Student: The target is a Nudix hydrolase domain-containing protein from Actinomycetota.

Target sequence: MWSGAVADASDDSHPIIERTEEFEGRVWSVVRDRVGFGHHEATRDVIIHPGAVAIIAVDDEDRILLIRQYRHPVAMYMFEPPAGLLDATGELPLETARRELAEEAGVRASQWNVLVDLFNSPGGSSEAIRVFLARGLESLPGGRPHTGEAEEAHLPQAWVPLAEAVDLVLHGRVGSPSAVAGILALAALPTRNEGDLRPANDPWNARAWLEANSRVRRV

Starting minibinder: MSKVFEMLNKIFDEAEENEDLKDDGENQIIKRYDDGDPEYEYEVKVVMKDGAPVVSIKKVPKR

A model of the two together, with the target as the first chain:
Amino acid sequence: MWSGAVADASDDSHPIIERTEEFEGRVWSVVRDRVGFGHHEATRDVIIHPGAVAIIAVDDEDRILLIRQYRHPVAMYMFEPPAGLLDATGELPLETARRELAEEAGVRASQWNVLVDLFNSPGGSSEAIRVFLARGLESLPGGRPHTGEAEEAHLPQAWVPLAEAVDLVLHGRVGSPSAVAGILALAALPTRNEGDLRPANDPWNARAWLEANSRVRRV
Amino acid sequence: MSKVFEMLNKIFDEAEENEDLKDDGENQIIKRYDDGDPEYEYEVKVVMKDGAPVVSIKKVPKR
């Protein structure tokens, strides 16, 4: 009979015997680890990622913001929440989220919560994503703050009603991890008292663990 | 699933090529999309803002 809790758990019983950096990219690196498994060893190739935040921004008509973005690794235009890498020195995750919302959407929000945390591909990458919920949206004076460069031009926006966004996810039309996780988590809130929302500064124990264990790419 | 959501990429591409939208800066295009639902259709508003299209979608009752 199982009586143990079902929860993800950190583990330090499988040491990295040797790590070789095989590739240093612009954003992430690839390492090859020899990992101890008692009397045996195994090789693991790992993308060491800086981590990211994403923002489910909800307006007063219960529409969410999706940005239309080309994603070269899959060669698709995808619809995703505003998002940003955690690669800026000294910037906390919430600070990154506020800045990215302003830059990508031209709005600020008066209410912030943690909506859901995820590892988007733990079989090969250390990427951990914190998805924030942002409400109480106001347009910024002067619009979006960044207008300088063609490849950094502002991306198209779609404001999509939540029910239809859920249908898009469930029918395989929206597949970005932060969109899938964020849209479905938001849709689940009415069956879970919204007073149970995590505060915007809720500890992010998974990221703290990754930082302490050589799993976060530093700038 | 409404056809408007299947057409979003085309809607964005057409907005970026629409010189009247870009020349005015504040003009908007409003279209309705009816997928045969007996009670509702979609109102789609397209504007150019900060040099990029913004598409807002609203489920509205049929009249």

Tutor: All the structures and binding effects we discuss are computed predictions, not measurements.

Student: The first trial makes L8→P and D50→I in the binder. L8, in helix 1, touches target F79. D50, in a loop, meets target G143 and H154 and forms a salt bridge and hydrogen bond with R144. Is the variant predicted to bind less well than the start?

Tutor: Yes, less well, so the start remains the current lead. P8 still touches F79, but I50 keeps only H154. Losing the R144 pairing could hurt, as could putting proline in a helix.

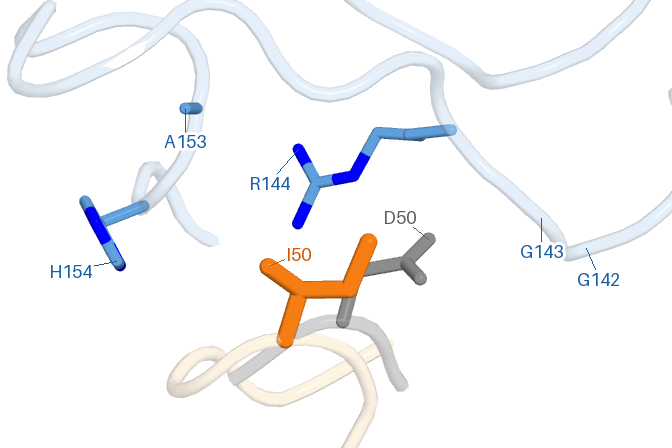
D50→I near target G143, R144 and H154, with the old side chain gray, the new one orange and target residues blue. Here and below, any dashes link polar atoms that lie close in one sampled model; the text follows the consensus of the predictions, so the two can differ.

Student: Binder F12, in helix 1, rests against target R68, F79, P156, Q157 and A158. Would predicted binding be better or worse after F12→I?

Tutor: Better, and this becomes the current lead. I12 keeps R68, F79 and P156, while binder E16 gains a salt bridge to R68. Perhaps an aliphatic side chain fits this patch more comfortably than an aromatic ring.

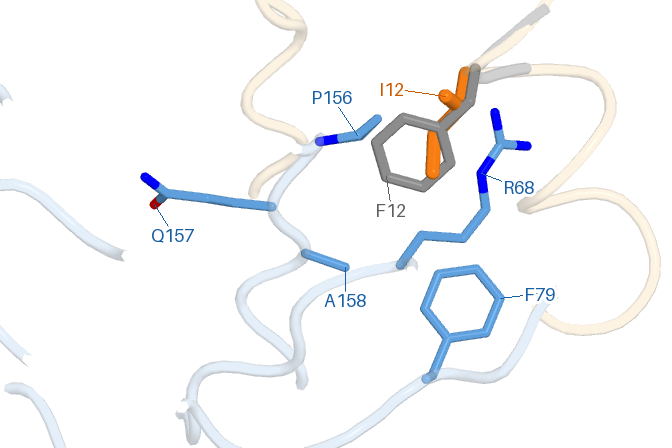
F12→I among target R68, F79, P156, Q157 and A158.

Student: Binder M1 lies against target D167, L168 and H171, and E6, in helix 1, forms a salt bridge with target R173. Is modelled binding diminished by M1→Q with E6→Q?

Tutor: No, it is about the same, and the lead stands. Q1 only grazes H171 and R173, and Q6 has no lasting contact, so the original interactions seem dispensable.

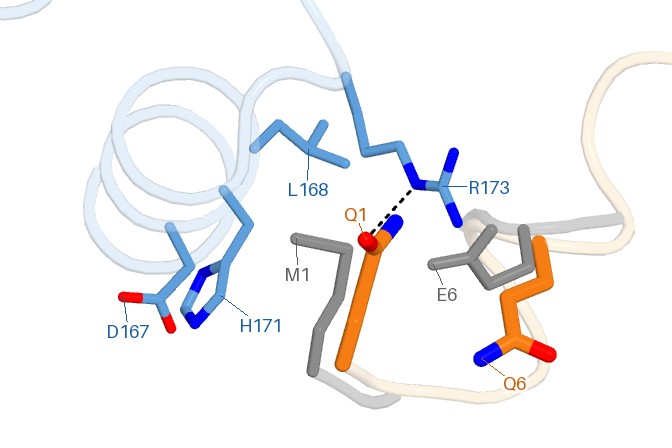
M1→Q and E6→Q beside target D167, L168, H171 and R173.

Student: Binder N27, in a loop, has no stable target contact, while K58, in strand 3, pairs with target E61. I wonder whether N27→T with K58→R makes a weaker binder.

Tutor: Not weaker; it is predicted to be stronger, and both mutations join the lead. T27 still makes no regular contact. R58 keeps the E61 salt bridge but sits near the target's positive R63. These contacts don't explain the gain, and neither mutation can take the credit alone.

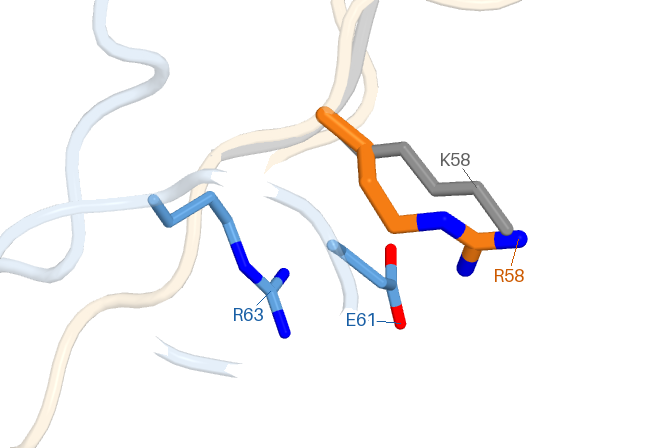
K58→R near target E61 and R63.

Student: Binder N9, in helix 1, hydrogen-bonds to target R68 and touches F79, and D50 pairs with R144. Does the variant with N9→W and D50→W bind less well than the current lead?

Tutor: Yes, less well in the prediction, so we drop it. W9 covers R68, Y77 and F79, and W50 covers G143, R144 and H154. The old hydrogen bonds and salt bridge disappear, along with binder K49's backbone bond to R144. Bulk apparently cannot replace those polar links.

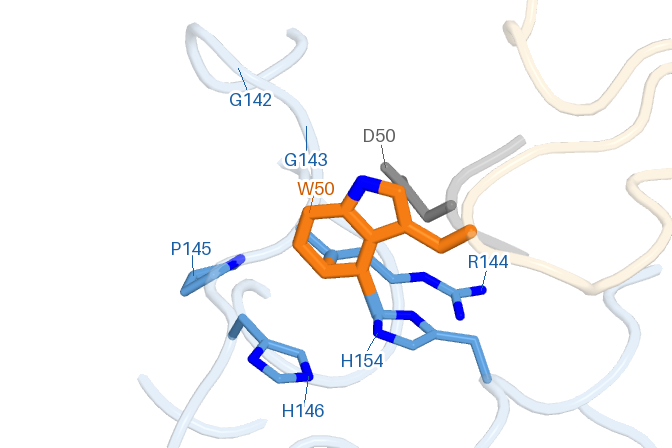
D50→W by the target loop around G143 and R144, with H154 alongside.

Student: Binder D50 and K59, the latter in strand 3, form salt bridges with target R144 and E164 respectively. Would binding be better or worse after D50→T with K59→D?

Tutor: Worse, the prediction suggests, and neither is kept. T50 hydrogen-bonds to R144 and H154 but has no charge, while D59 puts a negative charge beside E164. Either lost salt bridge, or that repulsion, could be responsible.

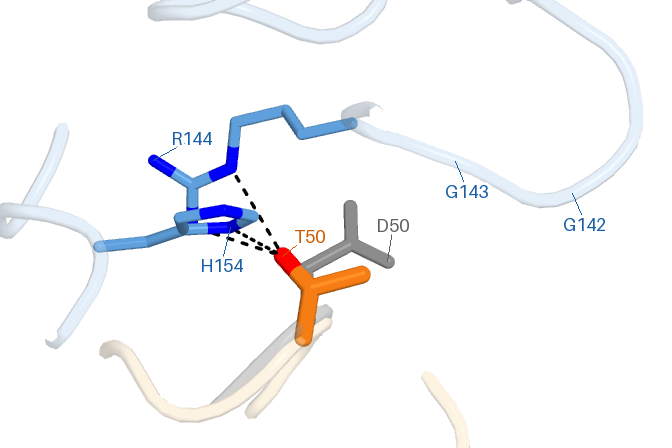
D50→T near target G143, R144 and H154.

Student: Binder N9 hydrogen-bonds to R68, and V55, in strand 3, makes backbone hydrogen bonds with target Q157 and W159. Is computed binding diminished by N9→D with V55→M?

Tutor: Yes, diminished, so the lead is unchanged. D9 forms a salt bridge with R68 but loses asparagine's hydrogen bonds and F79 contact. M55 preserves the backbone bonds and reaches A158. The new salt bridge may be a poor trade, or methionine may suit the strand less than valine does.

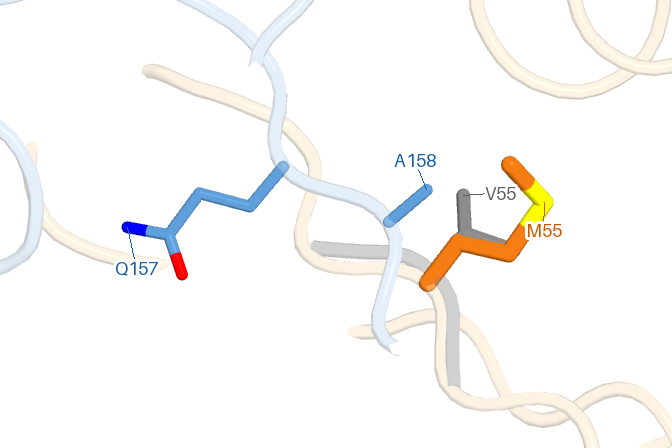
V55→M beside target Q157 and A158.

Student: Binder I57, in strand 3, makes a backbone hydrogen bond with target W159 and touches P161, while K59 pairs with E164. Might I57→W with K59→A weaken binding?

Tutor: Yes, it is predicted to be much weaker, and we discard it. W57 contacts V160 and P161 and hydrogen-bonds to E164, but the W159 bond goes, and A59 loses the salt bridge. Binder F5 also shifts from V160 and E164 toward F79 and R173. The large ring may be prying the strands apart, though K59→A could share the blame.

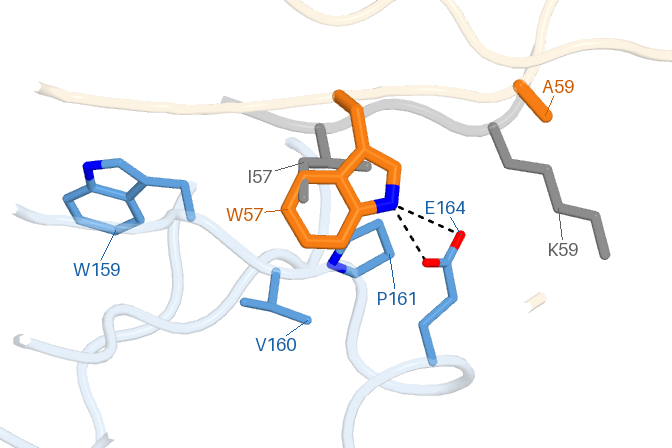
I57→W and K59→A near target W159, V160, P161 and E164.

Student: Binder I12 touches R68, F79 and P156. Does the I12→M variant bind less well than the lead?

Tutor: No, it is expected to bind about as well, and I12 stays. M12 also reaches Q157 and A158, as phenylalanine did. So touching those residues seems neither to help nor to harm, and the shape of the side chain probably matters more.

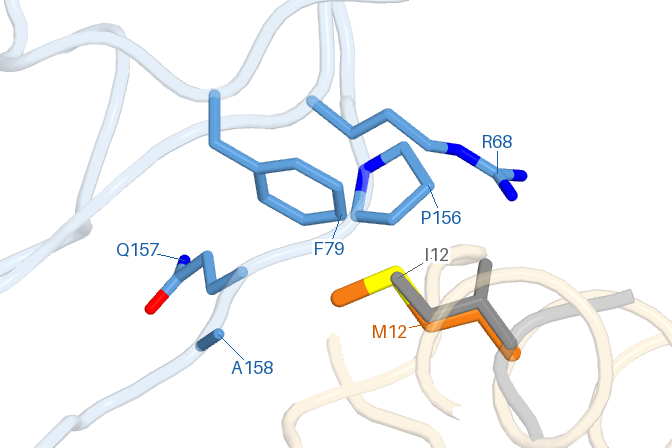
I12→M among target R68, F79, P156, Q157 and A158.

Student: Binder N9 bonds to R68, and V54, in strand 3, lies against target Q157. Would predicted binding be better or worse after N9→L with V54→S?

Tutor: Worse, so both are set aside. L9 touches R68, Y77 and F79 without hydrogen bonding. S54 hydrogen-bonds to Q157, and binder A52 loses contact with H154. The cost could come from the missing R68 bonds or from serine's weaker preference for strands.

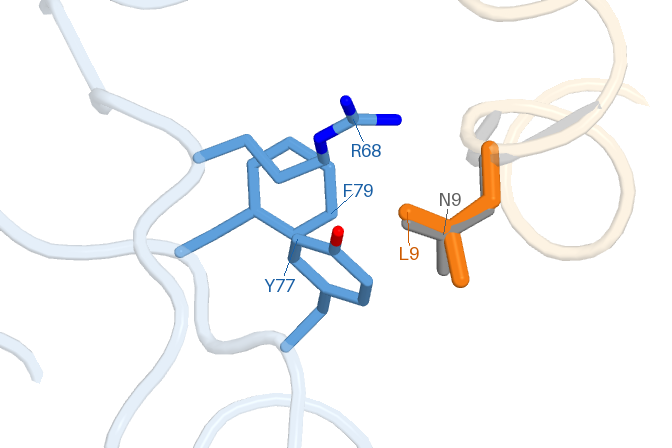
N9→L beside target R68, Y77 and F79.

Student: In the current lead, binder E16, in helix 1, only brushes target R68 and P156. Is binding diminished by E16→M?

Tutor: No, it is essentially undiminished in the prediction, and E16 stays. M16 settles against P156, while D50 loses touch with G143. The salt bridge E16 showed earlier is therefore unlikely to be essential.

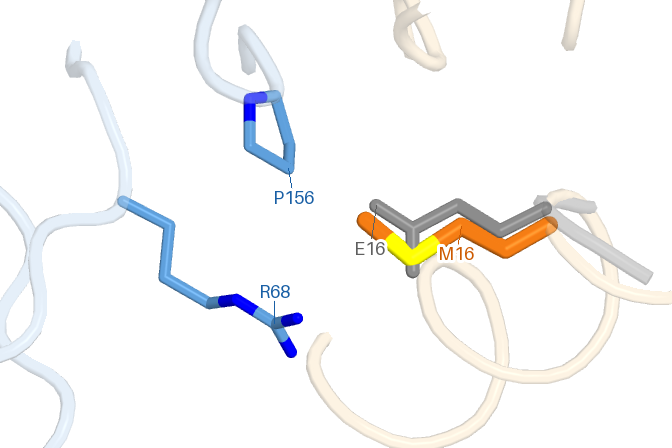
E16→M near target R68 and P156.

Student: Binder I57 has its backbone bond to W159 and its contact with P161. I wonder whether I57→E alone makes a weaker binder.

Tutor: Yes, far weaker by prediction, and it is rejected. No reliable bound arrangement emerges, so there are no new contacts to read. Plausibly, a charge is unwelcome against nonpolar P161, especially with the acidic E164 nearby.

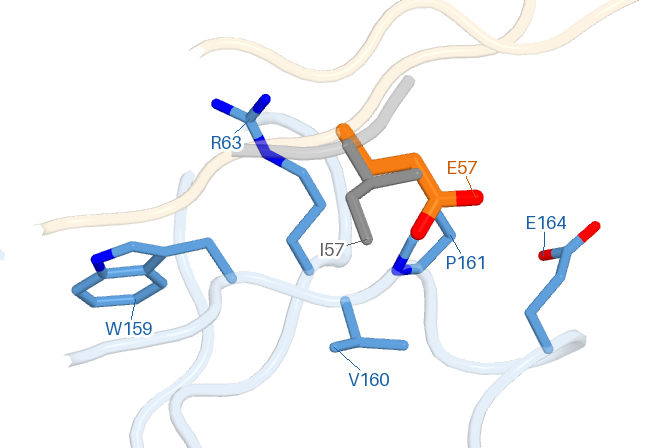
I57→E laid onto the earlier design's pose, near target R63, W159, V160, P161 and E164.

Student: Binder Y42, in strand 2, touches and hydrogen-bonds to target E164, and V55 pairs through its backbone with Q157 and W159. Does the variant with Y42→R and V55→W bind less well?

Tutor: Yes, it is predicted to bind far less well, so the lead holds. Its placement on the target is too uncertain to interpret. Tryptophan may crowd the strand pairing, or losing tyrosine may unsettle the binder's sheet, but this trial cannot separate the two.

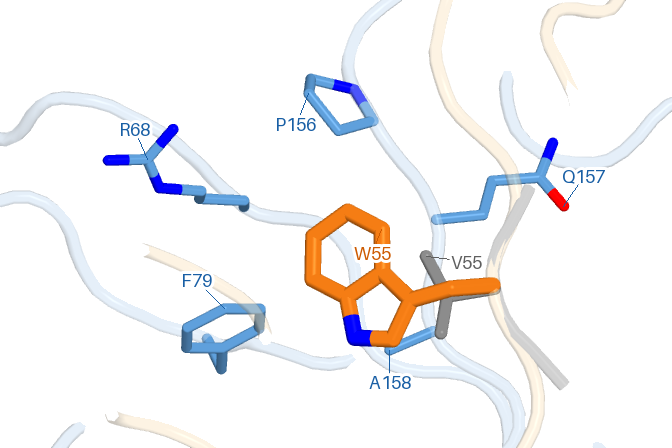
V55→W near target R68, F79, P156, Q157 and A158.

Student: Binder N9 hydrogen-bonds to R68 and touches F79. Would binding be better or worse after N9→H alone?

Tutor: Neither; it is predicted to be similar, and N9 stays. H9 retains hydrogen bonding to R68 and also contacts Y77 and F79. Tryptophan, aspartate and leucine all appeared in poorer variants, which suggests a preference for a modest, neutral, polar side chain, although each came with another mutation.

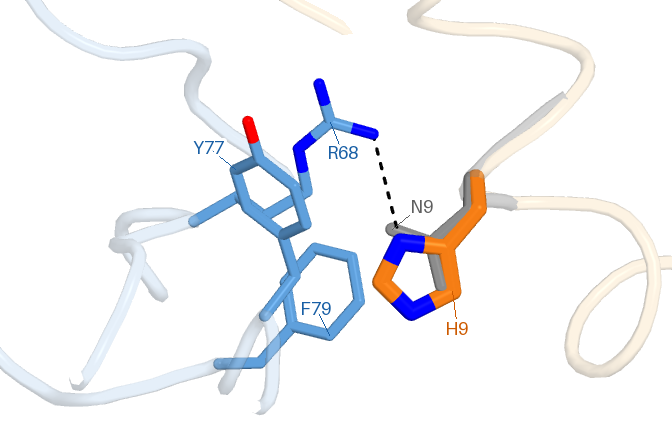
N9→H beside target R68, Y77 and F79.

Student: Binder I12 touches R68, F79 and P156, and A52, in strand 3, touches target H154 and L155. Is modelled binding diminished by I12→V with A52→I?

Tutor: Yes, diminished, and neither is carried forward. V12 no longer reaches F79. I52 adds Q157, but K49 loses its backbone bond to R144, and D50 loses G143 and H154. Valine may be too short, or isoleucine may displace the neighboring loop.

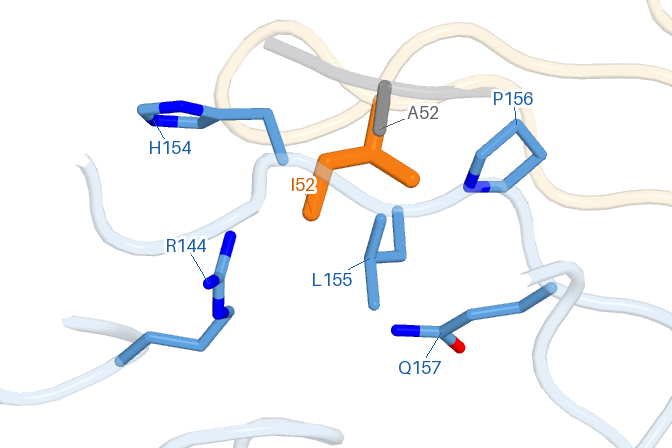
A52→I near target R144, H154, L155, P156 and Q157.

Student: Which design is best overall?

Tutor: The one carrying F12→I, N27→T and K58→R. It is predicted to bind far better than the start, with a confidently modelled interface.

Final sequence: MSKVFEMLNKIIDEAEENEDLKDDGETQIIKRYDDGDPEYEYEVKVVMKDGAPVVSIRKVPKR

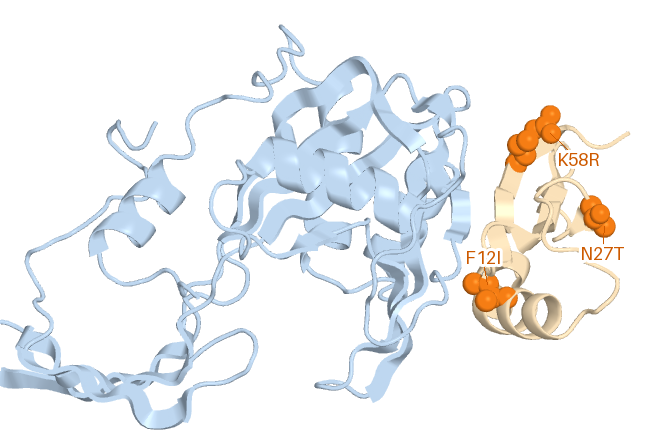
The whole final complex, with the target pale blue, the binder pale orange and side chains that differ from the start as orange spheres.

Student: What does this target want from a binder?

Tutor: The predictions favor a strand whose positions 53, 55 and 57 pair through the backbone with target Q157 and W159, with compact hydrophobic side chains at 55 and 57. Alongside it, helix 1 lays F5 against target V160 and L168, and L8 against F79. Position 12 does best with isoleucine or methionine, and position 9 with asparagine or histidine bonding to R68.

The favored designs also match the target's charges, with binder D13 facing R68, D50 facing R144, R58 facing E61 and K59 facing E164, which Y42 hydrogen-bonds to as well. Positions 1, 6 and 16 look tolerant.

The clearest thing to avoid is an acid at 57. Mutations tested only in pairs also caution against tryptophan at 55 or 57, proline in helix 1, enlarging A52, and giving up Y42 or the charges at 50 and 59. Extra contacts tend not to help predicted binding when they cost existing hydrogen bonds.